Scientist: The target is the bacterial Photosystem II reaction center Psb28 protein: MTSITPSIQFFAGIDEELSNVSLRRGRTSGKRSVLMTFNQLKAIEGFNSFTKQSLNSMRLTDEEGEISVTPSSVQFVFGGAEGDELQRVEYKFEIERDDYWDRFMRFMHRYAEANGMAYGESQP

The starting nanobody, numbered sequentially along its chain, is: DVQLVESGGGLVQAGGSLRLSCAASGFTFSDYAMYWGRQAPGKGREWVSGIDPLGLDKAYASSVKGRFTISRDNAKNTLYLQMNNLKPEDTALYYCVKSTSDYYLTFSTKGNSGYWGQGTQVTVSS

Structure prediction before any mutation:
Amino acid sequence: MTSITPSIQFFAGIDEELSNVSLRRGRTSGKRSVLMTFNQLKAIEGFNSFTKQSLNSMRLTDEEGEISVTPSSVQFVFGGAEGDELQRVEYKFEIERDDYWDRFMRFMHRYAEANGMAYGESQP
Amino acid sequence: DVQLVESGGGLVQAGGSLRLSCAASGFTFSDYAMYWGRQAPGKGREWVSGIDPLGLDKAYASSVKGRFTISRDNAKNTLYLQMNNLKPEDTALYYCVKSTSDYYLTFSTKGNSGYWGQGTQVTVSS
Repeated sequence: MTSITPSIQFFAGIDEELSNVSLRRGRTSGKRSVLMTFNQLKAIEGFNSFTKQSLNSMRLTDEEGEISVTPSSVQFVFGGAEGDELQRVEYKFEIERDDYWDRFMRFMHRYAEANGMAYGESQP
Repeated sequence: DVQLVESGGGLVQAGGSLRLSCAASGFTFSDYAMYWGRQAPGKGREWVSGIDPLGLDKAYASSVKGRFTISRDNAKNTLYLQMNNLKPEDTALYYCVKSTSDYYLTFSTKGNSGYWGQGTQVTVSS
């Protein structure tokens, strides 16, 4: 009947728009690391008392089901004339197991295709 | 101060092979991920392949996976792209690209960036 559109959610029912995802292998740890960048988070815009704890679980959903991700760091980057305008949120996590990495990579390719994302390095 | 000098391009028949090289200077080569990019006539720049600073992880665009192999020799500050089973669609100006970081693969809604060399032309005849 229908295919499942890949999605990223911090709160159920609120789809977030990923602007950039970058992959590397940590030199010291040897672990694969993922950095996701959101130019805005819809969850933040809906909540005046939002905290970083609100981002402790990120759900990645596609046709194979749901992956839950816990961040190793979340950084809010501000700018504008007074330095008070949120420019982006940088959400980082690591994946240790090869099978989890393979599953994550299948999600990312589906998500990138569905959202017209291109391979490339973005600048801050 | 950063310099990236590509070489190894040329005219080749479909099904043939070429090996591109990129001599890098002006930065600590082994600290950065490196990419190959290309630009076909009338098209925008396209990321082709990336490699992490130590050469352990590699990534490829779906259009070249299985045919192209990226590698690096950190002792010689040189990046390579072995291109096999070339197709007319591979005709493009190929660029060596220095990443600003150690990320070897990026998906983005914005365009490509990084430090791009001047490129080497690859032309594949049918």

Colleague: Every structure and outcome here is computed, with no experiment behind it.

Scientist: The first step is D31N with S101A. Binder Asp31 forms a salt bridge with target Arg27, while binder Ser101 grazes target Glu121. Do these push affinity up or down?

Colleague: Down, by prediction, so the starting design remains the parent. No reliable pose emerges. Neutral asparagine cannot keep the salt bridge, which may contribute.

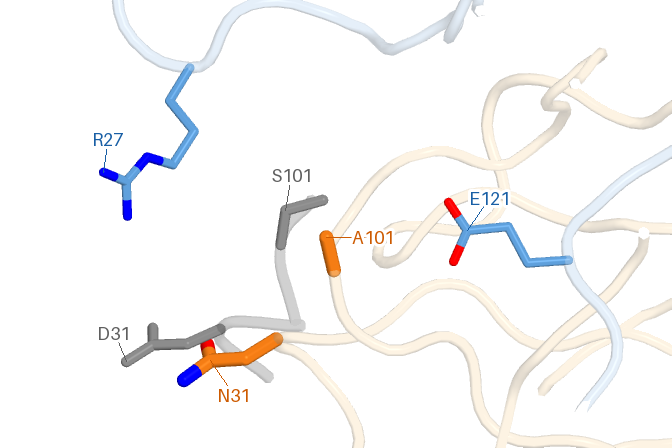
D31N and S101A near target Arg27 and Glu121, with old side chains gray, new ones orange and target residues blue. Dashes in these pictures mark polar contacts in a single prediction; a bond that most other predictions lack is treated as absent in the text.

Scientist: Next is S101I with Y103A. Ser101 skims target Glu121, and Tyr103 in CDR3 rests against target Ser22, Leu23, Arg24 and Leu35. Does this variant lose or gain affinity?

Colleague: It is predicted to lose affinity, and its placement is uncertain. Alanine probably leaves that strand surface uncovered, though isoleucine may also interfere.

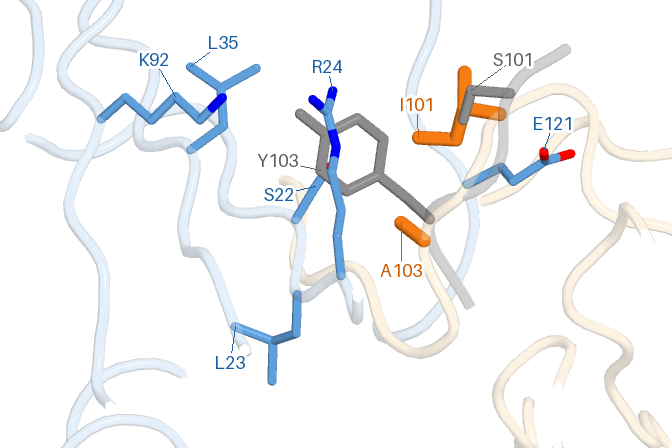
Y103A and S101I with target Ser22, Leu23, Arg24, Leu35 and Glu121.

Scientist: Binder Thr100 hydrogen-bonds to target Glu121, and binder Ser108 pairs its backbone with target Ala118 and touches Ser122. Could T100K with S108V cost some grip?

Colleague: Yes, the modelled grip loosens, with no settled pose. Lysine complements glutamate's charge, but both substitutions remove small hydroxyl side chains that may fit better.

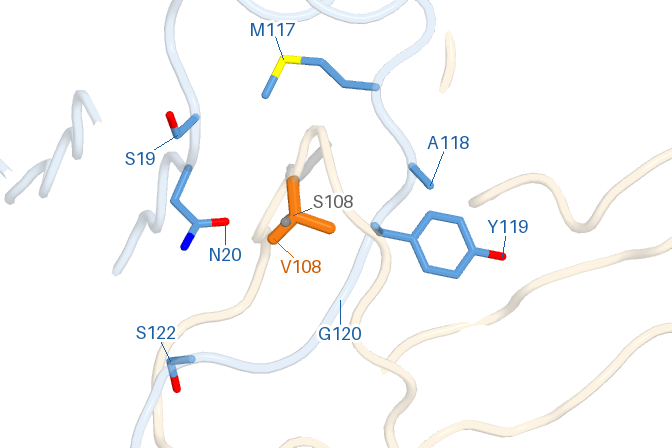
S108V near target Ser19, Ala118 and Ser122.

Scientist: Asp57 in CDR2 packs and forms a salt bridge with target Arg25, while binder Ser101 lies at Glu121's edge. Which way do D57S and S101R move affinity?

Colleague: Down, the prediction says, and the pose is unresolved. Removing an acid and adding a base plausibly suits this arginine-rich surface poorly.

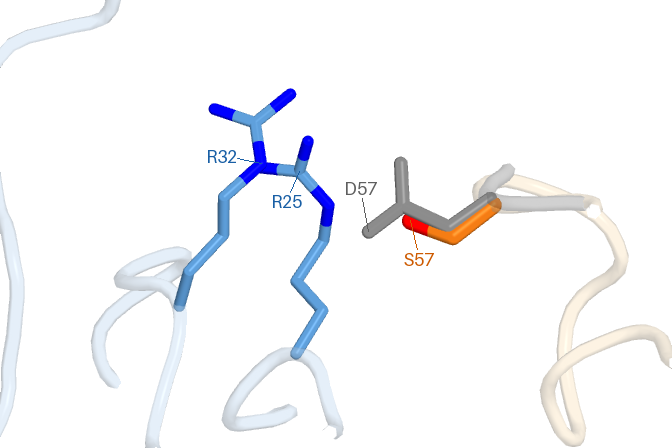
D57S near target Arg25 and Arg32, with the variant laid onto the parent's pose.

Scientist: Leaving those aside, consider S30L with Y103F. Ser30 in CDR1 brushes target Arg27, and Tyr103 covers the target's Ser22 to Arg24 and Leu35. Is affinity lost or gained?

Colleague: Predicted affinity rises, making this the parent. Phe103 keeps the same partners, and Leu30 still only brushes Arg27. Binder Tyr35 gains a hydrogen bond to target Glu121, and binder Leu54 meets Arg27. The ring's hydroxyl seems dispensable, but neither substitution can claim the gain alone.

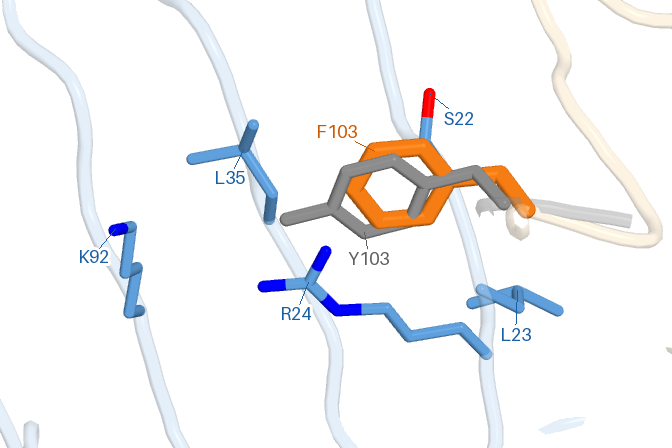
Y103F against target Ser22, Leu23, Arg24 and Leu35.

Scientist: Phe103 now covers that patch, while binder Thr109 hydrogen-bonds to target Ser19's backbone and packs against Ser19 and Met117. Could F103D with T109S weaken the hold?

Colleague: Yes, greatly in the model, which finds no dependable pose. Aspartate probably suits the leucines badly, and serine lacks threonine's methyl group for packing.

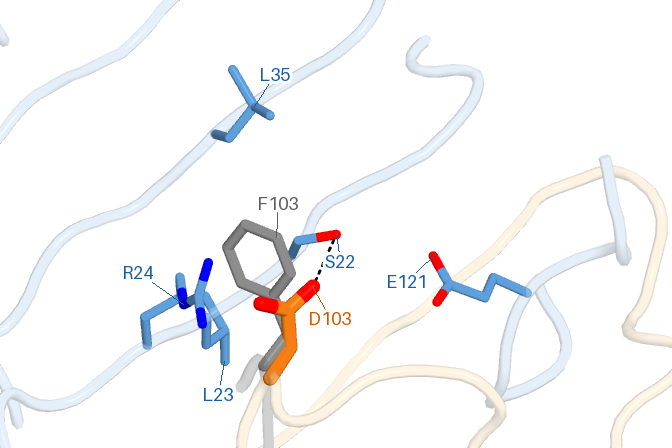
F103D beside target Ser22, Leu23, Arg24 and Leu35.

Scientist: Beside Phe103, binder Tyr104 pairs its backbone with target Leu23 and lies against Leu23 and Arg24. Do F103W and Y104V send affinity up or down?

Colleague: Far down, by prediction, with no clear placement. Tryptophan may be too bulky for the patch, or valine too short to replace tyrosine's ring.

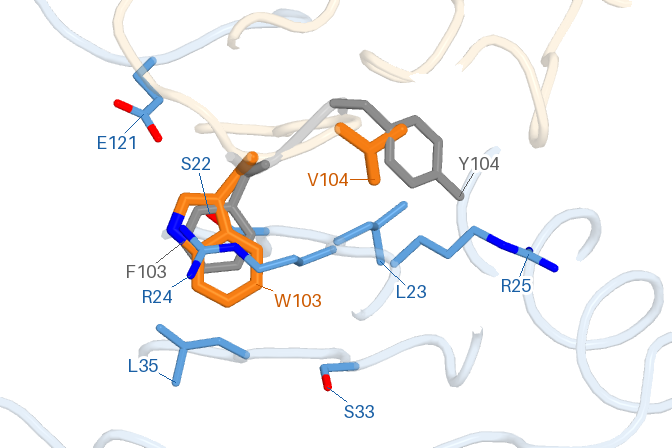
F103W and Y104V near target Ser22, Leu23, Arg24 and Leu35.

Scientist: Leu54 in CDR2 contacts target Arg27. Binder Leu105 bonds to target Leu23's backbone and nestles against Leu23 and Tyr119. Does L54P with L105R lose or gain affinity?

Colleague: It loses much of its computed affinity, and the pose is uncertain. Arginine would bring charge into a hydrophobic site, while proline could distort CDR2.

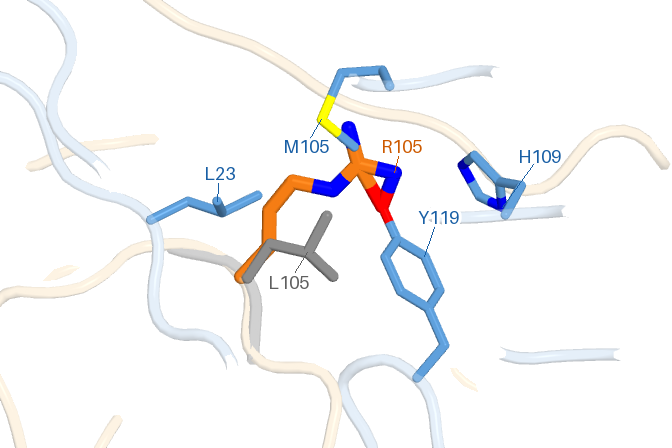
L105R near target Leu23, Met105, His109 and Tyr119.

Scientist: Binder Asp102 packs and forms a salt bridge with target Arg24, and Leu105 sits by target Leu23 and Tyr119. Could D102S with L105I cost some grip?

Colleague: Yes, the predicted grip loosens. Ser102 hardly reaches Arg24. Ile105 keeps its Leu23 contacts but trades Tyr119 for target Trp101 and Met105, while binder Val97 and Trp116 pick up Tyr119. Binder Asp31's salt bridge and packing by binder Tyr35 and Leu56 also disappear. Lost charge pairing may outweigh the new packing.

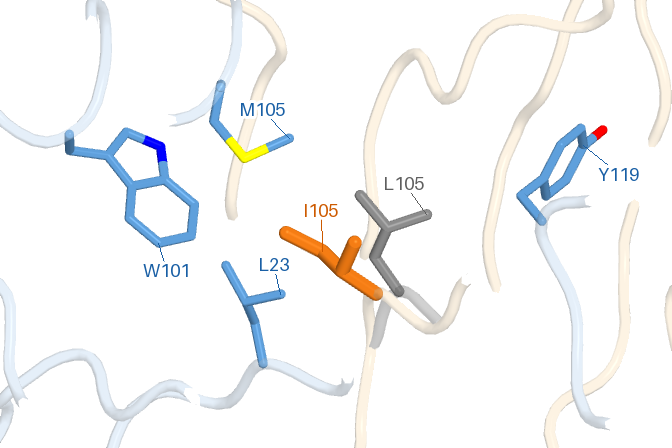
L105I among target Leu23, Trp101, Met105 and Tyr119.

Scientist: Binder Phe107 pairs its backbone with target Val21 and sits among Val21, Met108, His109, Ala112, Met117 and Tyr119. Phe103 still covers its strand patch. Which way do F103V and F107H push affinity?

Colleague: Sharply down in the prediction, without a trustworthy pose. Valine offers less surface, and polar histidine probably suits the largely hydrophobic pocket poorly.

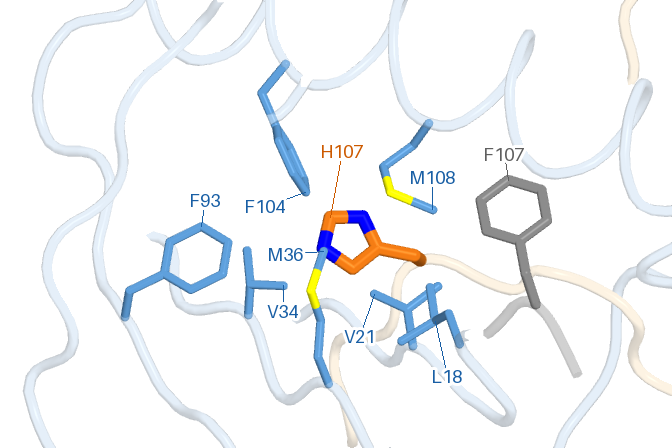
F107H near target Leu18, Val21 and Met108, with the variant laid onto the parent's pose.

Scientist: Now take L30E with F107S. Binder Leu30 grazes target Arg27, and Phe107 fills that pocket. Is affinity lost or gained?

Colleague: A large loss is predicted, with the binder's position unresolved. Serine would leave the pocket mostly empty, which any attraction between glutamate and Arg27 seemingly cannot offset.

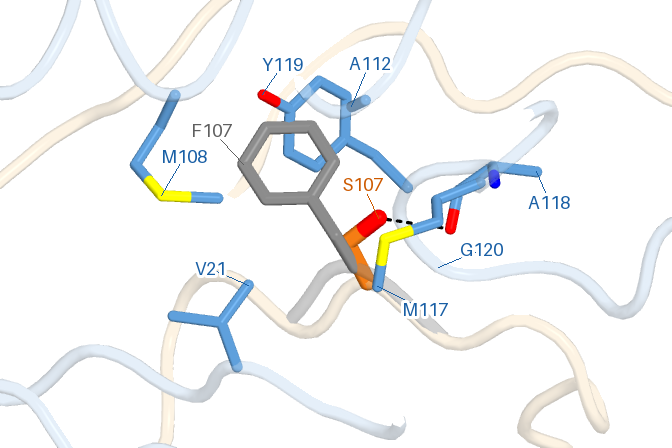
F107S near target Val21, Met108, Ala112, Met117 and Tyr119.

Scientist: Binder Leu54 touches target Arg27, and binder Tyr104 lies along target Leu23 and Arg24. Could L54P with Y104R loosen the grip?

Colleague: Yes, the modelled grip is far weaker, and no firm pose appears. The new arginine may repel Arg24, but proline appears in an earlier large loss too and could be responsible.

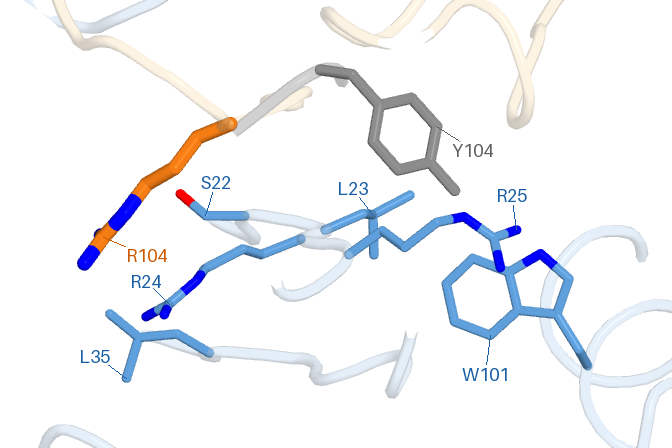
Y104R near target Leu23, Arg24 and Arg25.

Scientist: In CDR3, Gly111 has no steady contact, and Asn112 skims target Tyr119 through Gln123. Do G111P and N112G move affinity up or down?

Colleague: Far up, by prediction, and this becomes the parent. Pro111 packs against target Gly120, and Gly112 makes a backbone hydrogen bond with target Glu121. Rigid proline followed by flexible glycine may favor a turn that fits this target loop.

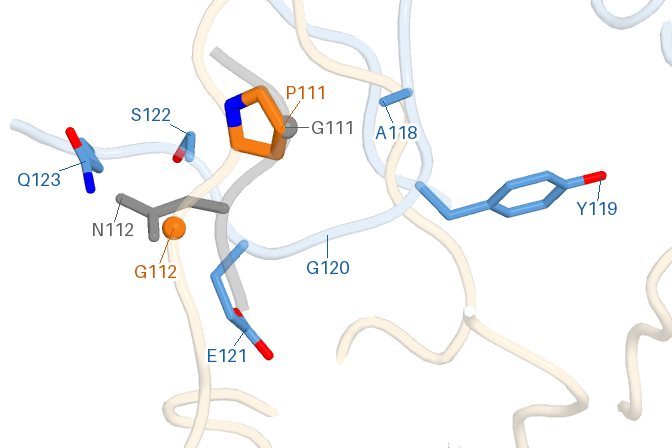
G111P and N112G beside target Ala118 through Gln123.

Scientist: In this parent, Leu30 has a backbone hydrogen bond to target Arg27, and Pro111 rests on target Gly120. Does L30S with P111R lose or gain affinity?

Colleague: It loses heavily in the prediction. Neither new residue holds a steady contact, binder Thr106 stops packing against Gly120, and Gly112's backbone bond disappears. Without proline, the turn may relax.

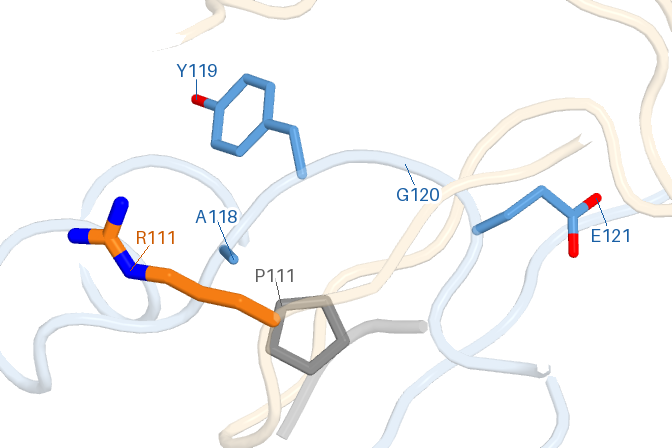
P111R near target Ala118, Tyr119, Gly120 and Glu121.

Scientist: F103Y with P111G restores two starting residues, replacing the ring on target Ser22 to Arg24 and Leu35, and the proline on Gly120. Could that cost grip?

Colleague: Yes, the predicted grip loosens greatly. Tyr103 keeps the same partners, but Gly111 only grazes target Ala118 and Glu121. Binder Thr100 gains a backbone bond to Glu121, and binder Leu105 reaches target Met105. Losing proline is the likelier cause, though the hydroxyl may contribute.

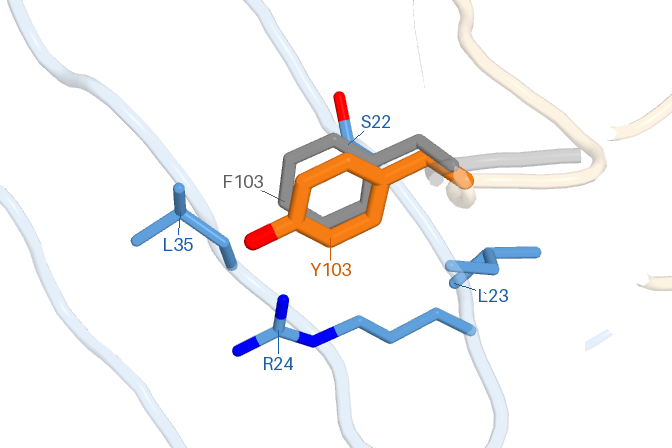
F103Y against target Ser22, Leu23, Arg24 and Leu35.

Scientist: Tyr35 in CDR1 packs against target Glu121, which binder Ser113 only brushes. Do Y35R and S113E push affinity up or down?

Colleague: Up, the model predicts, giving a new parent. Arg35 forms a salt bridge with Glu121, while Glu113 remains peripheral. Binder Thr100 gains a backbone bond to Glu121 and Thr106 meets target Ser122, though Asp57 loses its packing against target Arg25. The charge pair probably helps, but it isn't tested alone.

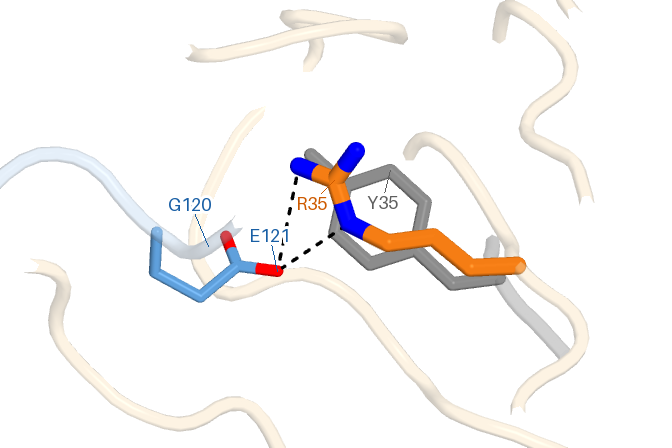
Y35R near target Gly120 and Glu121.

Scientist: Binder Phe103 still covers target Ser22 to Arg24 and Leu35, and Pro111 contacts target Gly120. Does F103M with P111L lose or gain affinity?

Colleague: Predicted affinity falls steeply. Met103 keeps only Ser22 and Leu23, and Leu111 skims target Ala118 through Glu121. Binder Trp47 and Phe107 gain contacts, but Phe107 loses target Met117 and Thr109 stops packing against Ser19. Hydrophobicity alone apparently cannot replace the shapes of these rings.

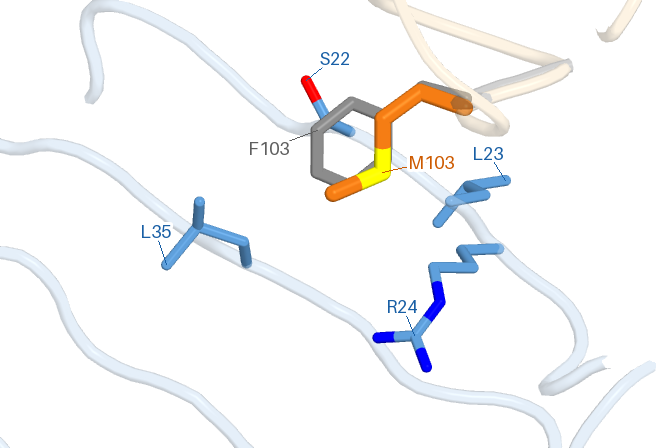
F103M beside target Ser22, Leu23, Arg24 and Leu35.

Scientist: Which design is best overall?

Colleague: The one carrying S30L, Y35R, Y103F, G111P, N112G and S113E, with a confidently modelled interface and far better predicted binding than the start: DVQLVESGGGLVQAGGSLRLSCAASGFTFLDYAMRWGRQAPGKGREWVSGIDPLGLDKAYASSVKGRFTISRDNAKNTLYLQMNNLKPEDTALYYCVKSTSDFYLTFSTKPGEGYWGQGTQVTVSS

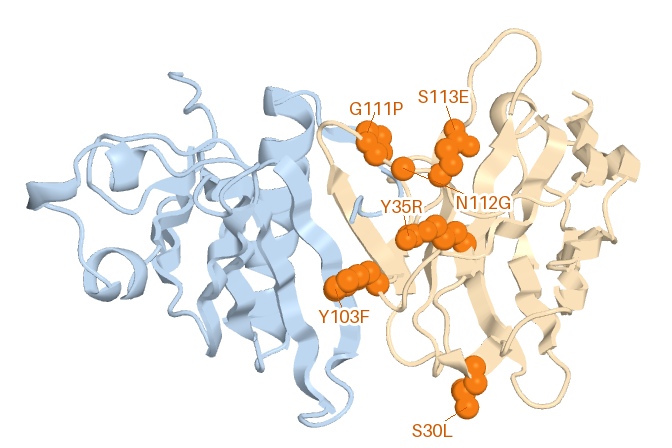
The final complex, with the target pale blue, the binder pale orange and side chains that differ from the start as orange spheres.

Scientist: What does this target want from a binder?

Colleague: The predictions favor a CDR3 whose backbone pairs with target Ser19, Val21, Leu23, Ala118 and Gly120. On the binder, they favor phenylalanine at 103 over the strand surface, tyrosine at 104, leucine at 105 against target Tyr119, and phenylalanine at 107 in the hydrophobic pocket. Small hydroxyl side chains at 99, 100, 106, 108 and 109 supply hydrogen bonds, and Pro111 with Gly112 fits the target loop.

Around this core, they favor complementary charges: binder Asp102 against target Arg24, Asp57 against target Arg25 and Arg32, and Arg35 against target Glu121. They disfavor removing those acids, putting small or charged residues at the hydrophobic positions, and introducing proline at 54 or replacing it at 111. Because substitutions come in pairs, each individual preference remains an inference.